# A nanobody against a bacterial VOC family protein

The starting design is a 117-residue nanobody (VHH) modelled against the strands and neighbouring loops of a bacterial VOC family protein. All structures and binding effects here are computed, and none is measured.

Target sequence: MGAPVEWFDIMGKDGEQLKKFYSSLFGWKINSDNPMNYGVTDTDSGRGIGGGIATDEQGQPSVTIYITVKDINAKLKEIKTSGGSVLIERTVIPEMVTFAIFSDPDGNKIGLVEETECHDG

Starting nanobody: QVQLQESGGGLVQAGGSLRLSCAASGSISDFLYVGWYRQAPGKQRELVAVITDRGTDYADSVKGRFTISRDNAKNTVYLQMDSLRPEDTAVYYCNAAVGPYIGSQYWGQGTQVTVSS

Predicted complex (target, then binder):
């Protein structure tokens, strides 16, 4: 089975302008009430995925996806042997997320998120 | 615009110690996490240690020998490196991030650590 894409990012030099652009044109609901001022985005369509819109700290525009996997370290090893490279290794942020960032063979920067176990016991 | 500056690198004999510092031009309490990476010649960059508000984490290769810590008043994160080995030779980079996403990352310029046998 394939690994799902469950999150996206839209980043640029002026994240506040981007938030207004996407919310006004596509009806996305954006909540930035967090310490990072990261615009948590709900497309408000009842389907699809959510994402984020924010200012890139280096002013670089990008659109990125985040792929959910069960074991980031195992996936990063496969990525390295398949022509990719690792930009941010598996990093655990307690009570928030476990993530990594890689570059594919063409240089696209892509995120990984580790699946959270939601089963009892 | 935050800048990170590493210091404390140098040449040291195997078994010795060094303390690296990463000074931030802004408040380090605003970062979700701060970490140290290293890159040896011909190798990909690898994570060494991470510190968050909730604790620390280390690569297996340095557990028990390296300690990451921070001083919020000085806006500085430290890497205490003990029992150094020749394989610890690398350029060490400070990495800090506002959030767990691609566009939130800051990197320092690196400081060279060379461990002679």
């Amino acid at each position: 089975m394939g690994a799902p894409v469950e999150w996206f990012d839209i980043m640029g030099k002026d994240g506040e302008q981007l938030k207004k652009f996407y919310s006004s044109l596509f009806g996305w609901k954006i909540n930035s009430d967090n310490p990072m001022n990261y615009g948590v985005t709900d497309t408000d369509s009842g389907r699809g995925i959510g994402g984020g819109i924010a200012t890139d700290e280096q002013g670089q525009p990008s659109v990125t996806i985040y792929i959910t996997v069960k074991d980031i370290n195992a996936k990063l090893k496969e990525i390295k042997t398949s022509g990719g490279s690792v930009l941010i290794e598996r990093t655990v942020i307690p009570e928030m997320v476990t993530f990594a960032i890689f570059s594919d063979p063409d240089g696209n920067k892509i995120g990984l998120v580790e699946e959270t176990e939601c089963h009892d016991g | 615009q935050v800048q990170l500056q590493e210091s404390g690198g140098g040449l040291v004999q195997a078994g010795g110690s060094l303390r690296l510092s990463c000074a931030a031009s802004g408040s380090i309490s605003d970062f979700l996490y701060v970490g140290w990476y290293r890159q040896a010649p011909g190798k990909q960059r690898e994570l060494v240690a991470v510190i968050t508000d909730r604790g620390t984490d280390y690569a297996d290769s340095v557990k028990g020998r390296f300690t990451i810590s921070r001083d919020n008043a000085k806006n500085t994160v430290y890497l205490q490196m003990d029992s150094l080995r020749p394989e610890d030779t690398a350029v060490y980079y400070c990495n800090a991030a506002v959030g767990p996403y691609i566009g939130s990352q800051y990197w320092g310029q690196g400081t060279q650590v060379t461990v002679s046998s």

Numbering runs sequentially along each chain and follows no antibody scheme. The binder's CDR3 reaches across the site, with P100 on the target's M96, V97 and F99, Y101 on its M11 and Y38, and Y106 at its E57. In CDR1, L32 and Y33 cover the target's I93, while R54 in CDR2 forms a salt bridge with its E95. The framework leans on the target's I88 and E89.

Each trial makes replacements in the working design, the best binder so far.

## Trial 1

What is the net effect on binding of Y101L with Y106F? A large predicted loss.

The model cannot place this variant reliably. In the binder's CDR3, leucine removes the ring that lies on the target's M11 and Y38, and phenylalanine lacks the hydroxyl for a hydrogen bond to its E57. Either loss could matter.

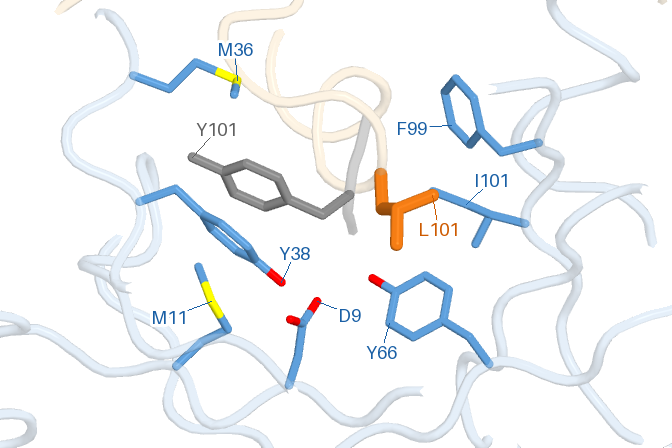
Y101L laid onto the earlier pose near the target's M11 and Y38, with the old side chain gray, the new one orange and target residues blue. Here and below, any dashes link polar atoms that lie close in one sampled model; the description keeps to bonds found in a majority of the models.

## Trial 2

Does a variant with Y33R and R54I at least match the working design? No, it is predicted to fall far short.

No dependable pose emerges. The binder's Y33 rests on the target's T91, I93 and F99, a largely nonpolar patch that probably suits a charge poorly. Isoleucine at 54 also gives up the salt bridge to the target's E95.

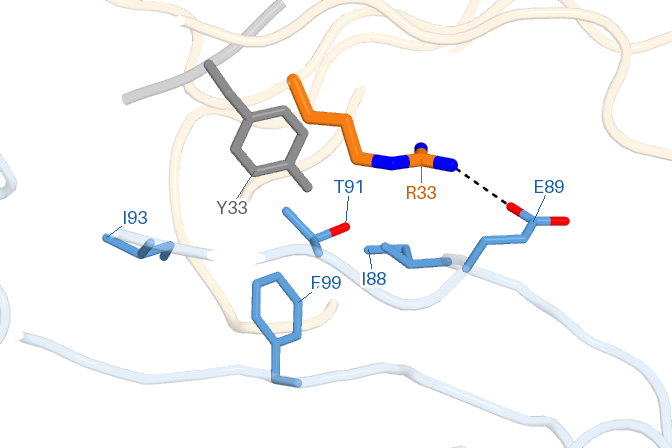
Y33R beside the target's T91, I93 and F99.

## Trial 3

Following Y33L, P100R and Y101L, how does the binder compare? It is expected to bind much worse.

Its placement is uncertain. The binder loses two aromatic rings, and a long, charged arginine replaces the compact proline lying against the target's M96, V97 and F99. Their effects cannot be separated.

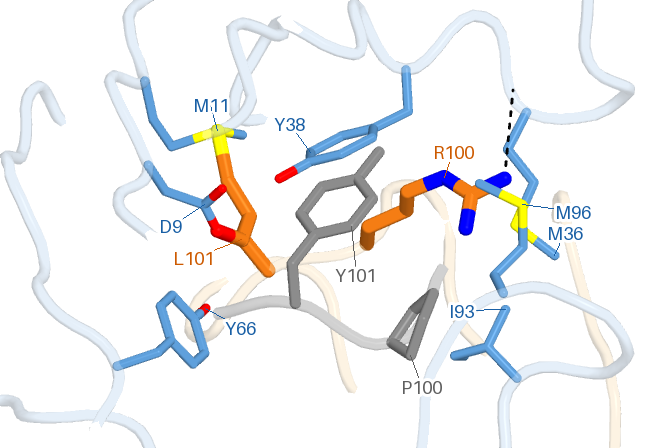
Y101L and P100R among the target's M11, Y38, I93 and M96.

## Trial 4

Do Y33R and Y106R make binding tighter or looser? Much looser, by prediction.

The binder's R106 forms a salt bridge with the target's E57 and touches its M36, but R33 keeps only I93 of the tyrosine's partners. The pose shifts, bringing CDR1 onto the target's P35 and M36 and taking the framework's Y37 and L47 off its E89. The new salt bridge apparently cannot offset the other changes.

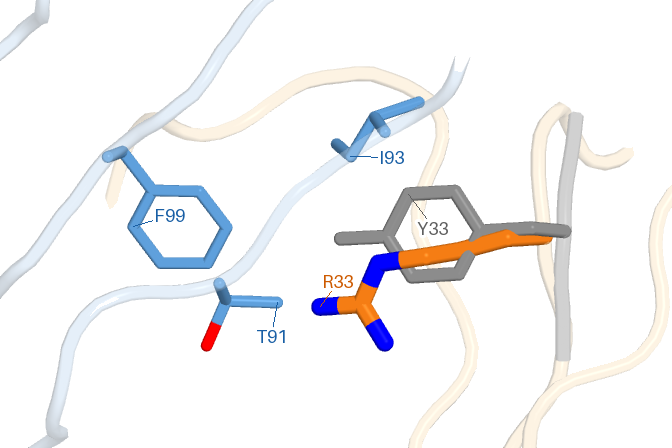
Y33R near the target's T91, I93 and F99, with the old binder laid onto the new pose.

## Trial 5

What do Y33L and I102L together do to binding? They bring a large computed loss.

The pose moves, and the binder's L33 reaches only the target's I93. In CDR3, L102 keeps its backbone hydrogen bond to the target's Y66, adds one to D9 and still touches I101, but leaves T64, K109 and I110. The smaller side chain at 33 or the altered branching at 102 may fit less well.

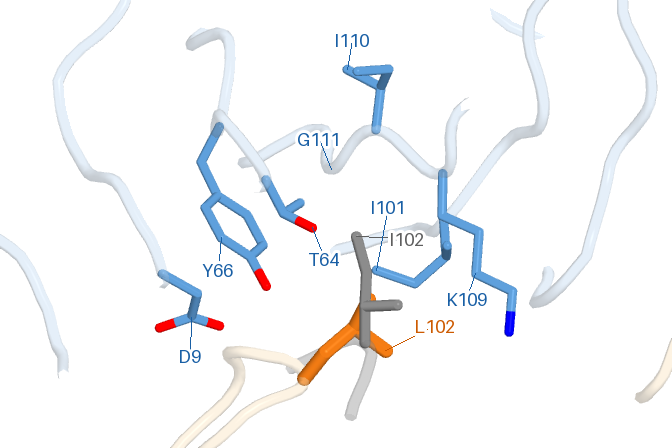
I102L among the target's D9, T64, Y66, I101 and K109.

## Trial 6

Does the Y33F, Y101L and S104L variant hold its own against the working design? No, it is predicted to be far weaker.

The model settles on no convincing arrangement. The binder's S104 only grazes the target's E57, and leucine adds nonpolar bulk near that charge. Y101L again accompanies an uncertain pose, which casts suspicion on it without isolating it.

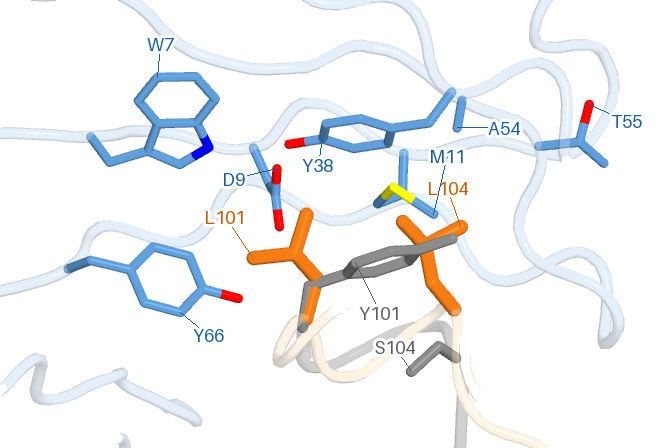
Y101L and S104L near the target's W7, M11, Y38 and A54.

## Trial 7

How does the binder fare after L32G, R54L and Y106H? It is predicted to bind better, and it becomes the working design.

The binder's H106 preserves the hydrogen bond to the target's E57 and adds contact with its M36. G32 leaves the target's I93 and only brushes M96, while L54 rests against E95 with no salt bridge.

The pose shifts so that the binder's D30 and F31 meet the target's P35, with F31 also on M36. Y33 leaves the target's T91 and F99 to lie on I93 and M96. Trial 4 gains the same D30 and F31 contacts, so those alone do not explain the improvement.

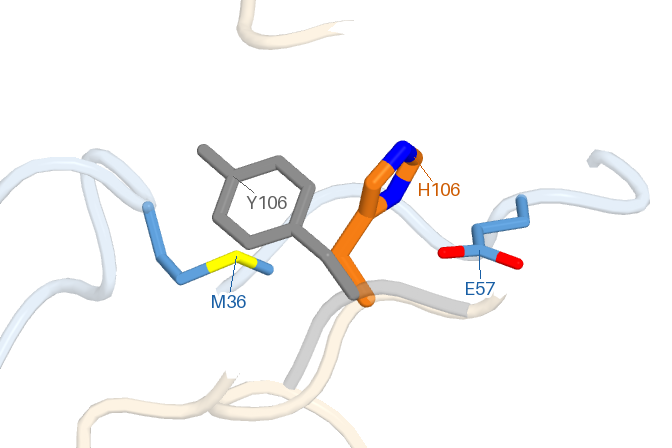
Y106H beside the target's M36 and E57, with the old binder laid onto the new pose.

## Trial 8

With G32L, Y33F and V98Y, is the target held more tightly or more loosely? Far more loosely, in the model.

The binder's L32 makes fuller contact with the target's M96, while F33 leaves it and keeps I93. In CDR3, V98 sits against the target's N34, P35 and M36, and tyrosine loses M36. The ring may be too large for this loop.

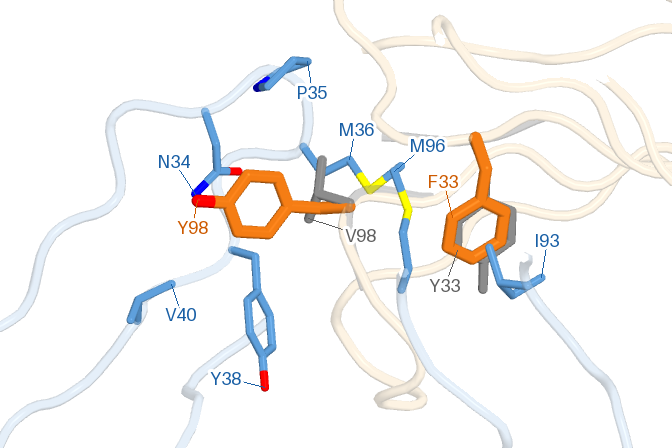
V98Y and Y33F with the target's N34, P35, M36, I93 and M96.

## Trial 9

What is the net result of L54R with V98Y? A large drop in predicted binding.

The binder's R54 recovers the salt bridge to the target's E95, while Y98 touches its N34 and M36 but loses P35. Since the charge pairing looks favorable, the tyrosine is the likelier cause.

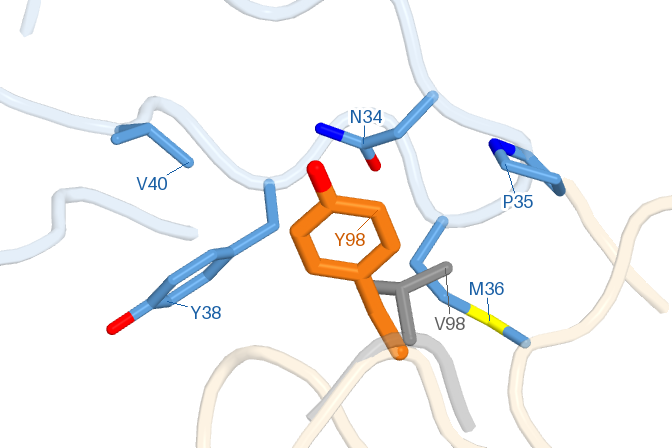
V98Y against the target's N34, P35 and M36.

## Trial 10

Does the pair Y33F and V98Y reach the working design's standard? No, its computed binding is far below it.

The binder's position 33 still meets the target's I93 and M96, and position 98 still meets its N34, P35 and M36. The contacts do not explain this loss, though V98Y is common to trials 8 through 10.

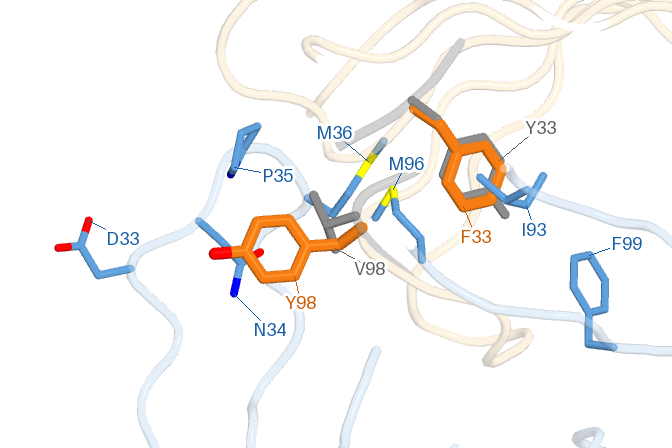
V98Y and Y33F near the target's N34, P35, M36, I93 and M96.

## Trial 11

Following L54R and H106Q, how does binding compare? It is predicted to improve, and both replacements carry forward.

The binder's R54 restores the salt bridge with the target's E95. Q106 keeps the contact with its M36 and the hydrogen bond to its E57, so a flexible amide seems able to do the ring's job. The binder's V98 also gains the target's Y38. Credit belongs to the pair.

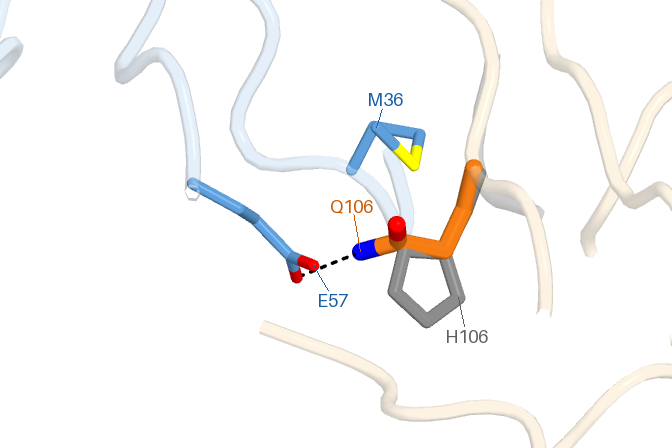
H106Q beside the target's M36 and E57.

## Trial 12

On this new background, do Y33F and V98Y tighten or loosen binding? They are expected to loosen it.

The binder's F33 retains the target's I93 and M96. Y98 keeps only the target's N34, losing the P35, M36 and Y38 contacts that valine makes. Again, the smaller side chain appears to nestle better.

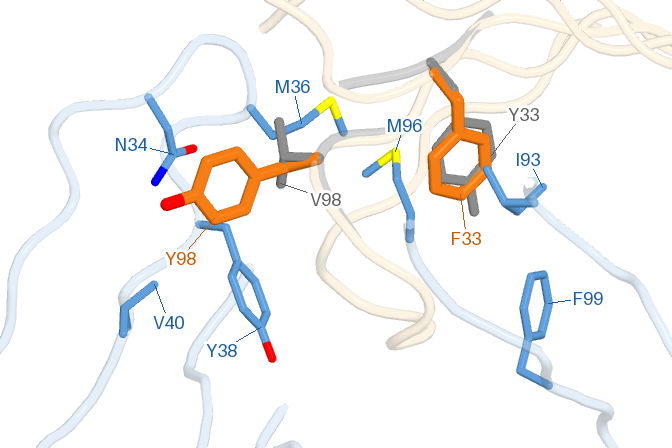
V98Y and Y33F with the target's N34, M36, Y38, I93 and M96.

## Trial 13

What is the overall effect of R54L with P100N? A large loss of modelled binding.

The binder's salt bridge to the target's E95 disappears, and N100 trades the target's F99 for M96 while keeping V97. Nearby, the binder's V98 leaves the target's Y38, Y101 leaves its Y66, and I102 loses a backbone hydrogen bond to its D9. Proline's rigidity may be what holds this stretch of CDR3 in shape.

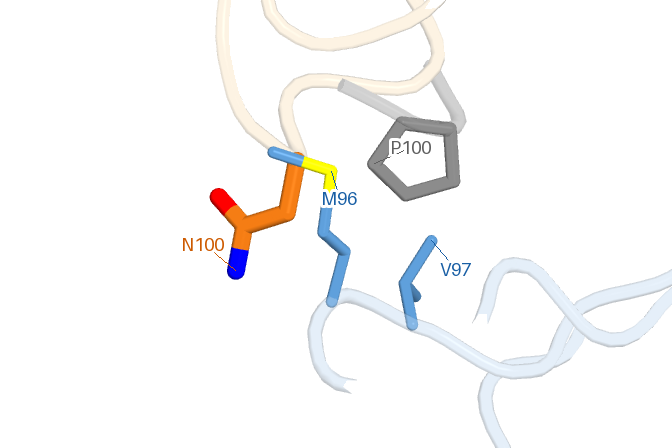
P100N near the target's M96 and V97, with the old binder laid onto the new pose.

## Trial 14

Is the G32L and Y33F variant at least as good as the working design? Yes, it is predicted to surpass it, and both replacements are kept.

The binder's L32 only skims the target's M96, as glycine does, and F33 keeps I93 while leaving M96. These contacts offer no clear reason for the gain. The same pair appears with V98Y in trial 8, which further implicates that tyrosine, although the backgrounds differ.

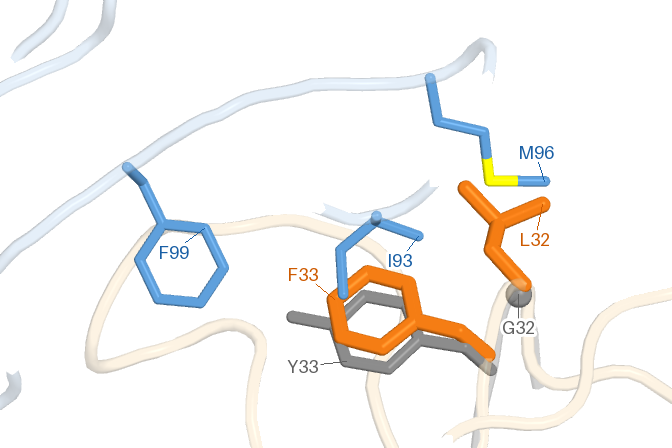
Y33F and G32L near the target's I93, M96 and F99.

## Trial 15

Where do P100L and G103S leave the binder? With much worse predicted binding.

No trustworthy pose is found. The binder's P100 lies on the target's V97 and F99, and the backbone of G103 hydrogen-bonds to its D9. Proline restricts a backbone and glycine permits unusual turns, so either replacement could distort CDR3.

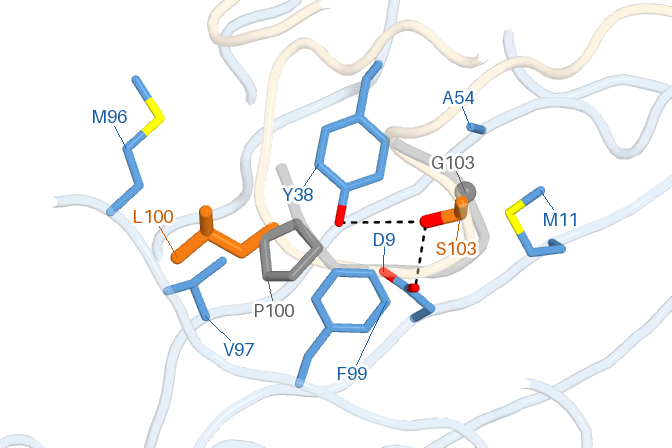
G103S and P100L near the target's D9, V97 and F99.

## Trial 16

Do F33Y and Y101L give a firmer or a weaker hold? A far weaker one is predicted.

The binder's position 33 touches the target's I93 either way. L101 keeps the target's W7 and Y66 but loses Y38, and the neighbouring I102 loses the target's M11. Earlier working designs tolerate Y33, so the leucine, probably too small for this aromatic cluster, is the stronger suspect.

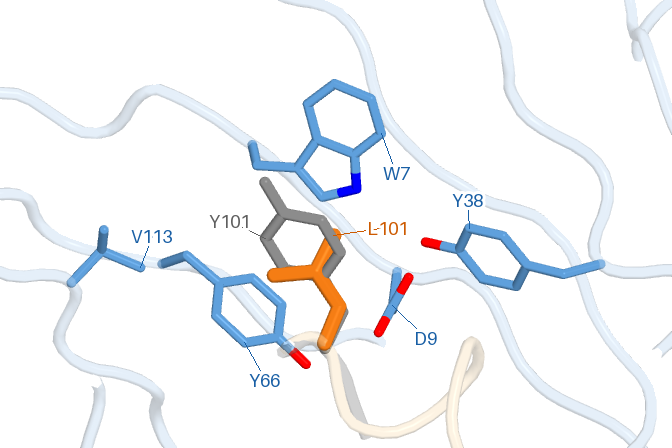
Y101L among the target's W7, Y38 and Y66.

## The resulting design and what the target wants

The best design comes from trial 14. It differs from the start only by Y33F and Y106Q, yet it is predicted to bind far better, with a confidently modelled interface.

Final nanobody: QVQLQESGGGLVQAGGSLRLSCAASGSISDFLFVGWYRQAPGKQRELVAVITDRGTDYADSVKGRFTISRDNAKNTVYLQMDSLRPEDTAVYYCNAAVGPYIGSQQWGQGTQVTVSS

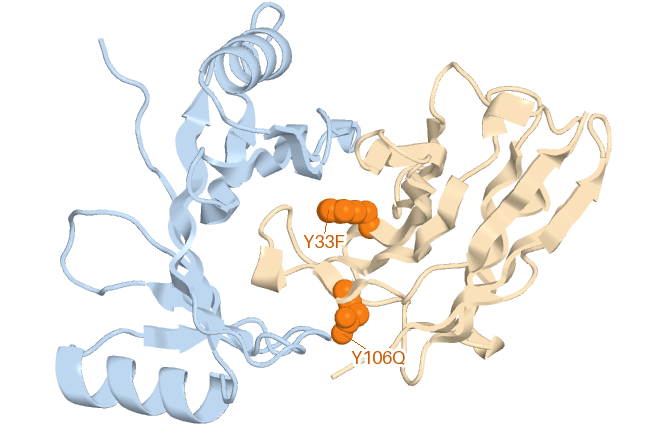
The whole final complex, with the target pale blue, the binder pale orange and the side chains that differ from the start as orange spheres.

Because replacements always come in groups, preferences at single positions are inferences. In CDR3, the predictions favor a compact V98 against the target's N34, P35 and M36, a rigid P100 on its V97 and F99, and an aromatic Y101 among its W7, Y38 and Y66. They also favor keeping I102 and G103, whose backbones hydrogen-bond to the target's D9, with I102 also bonding to Y66. Position 106 suits a polar side chain, here glutamine, that bonds to the target's E57 while lying on M36.

Elsewhere, the predictions favor an aromatic ring at binder position 33 over the target's I93, with F31 on its P35 and M36. R54 complements the target's E95, though trial 7 improves without it. The framework adds backbone hydrogen bonds from R45 to the target's L87 and E89, while the binder's E46 sits near the like charge of E89, an untested liability.

The predictions discourage tyrosine at binder position 98, leucine at 101, arginine or leucine at 33, and replacing P100, since every variant carrying one of these is computed to bind worse.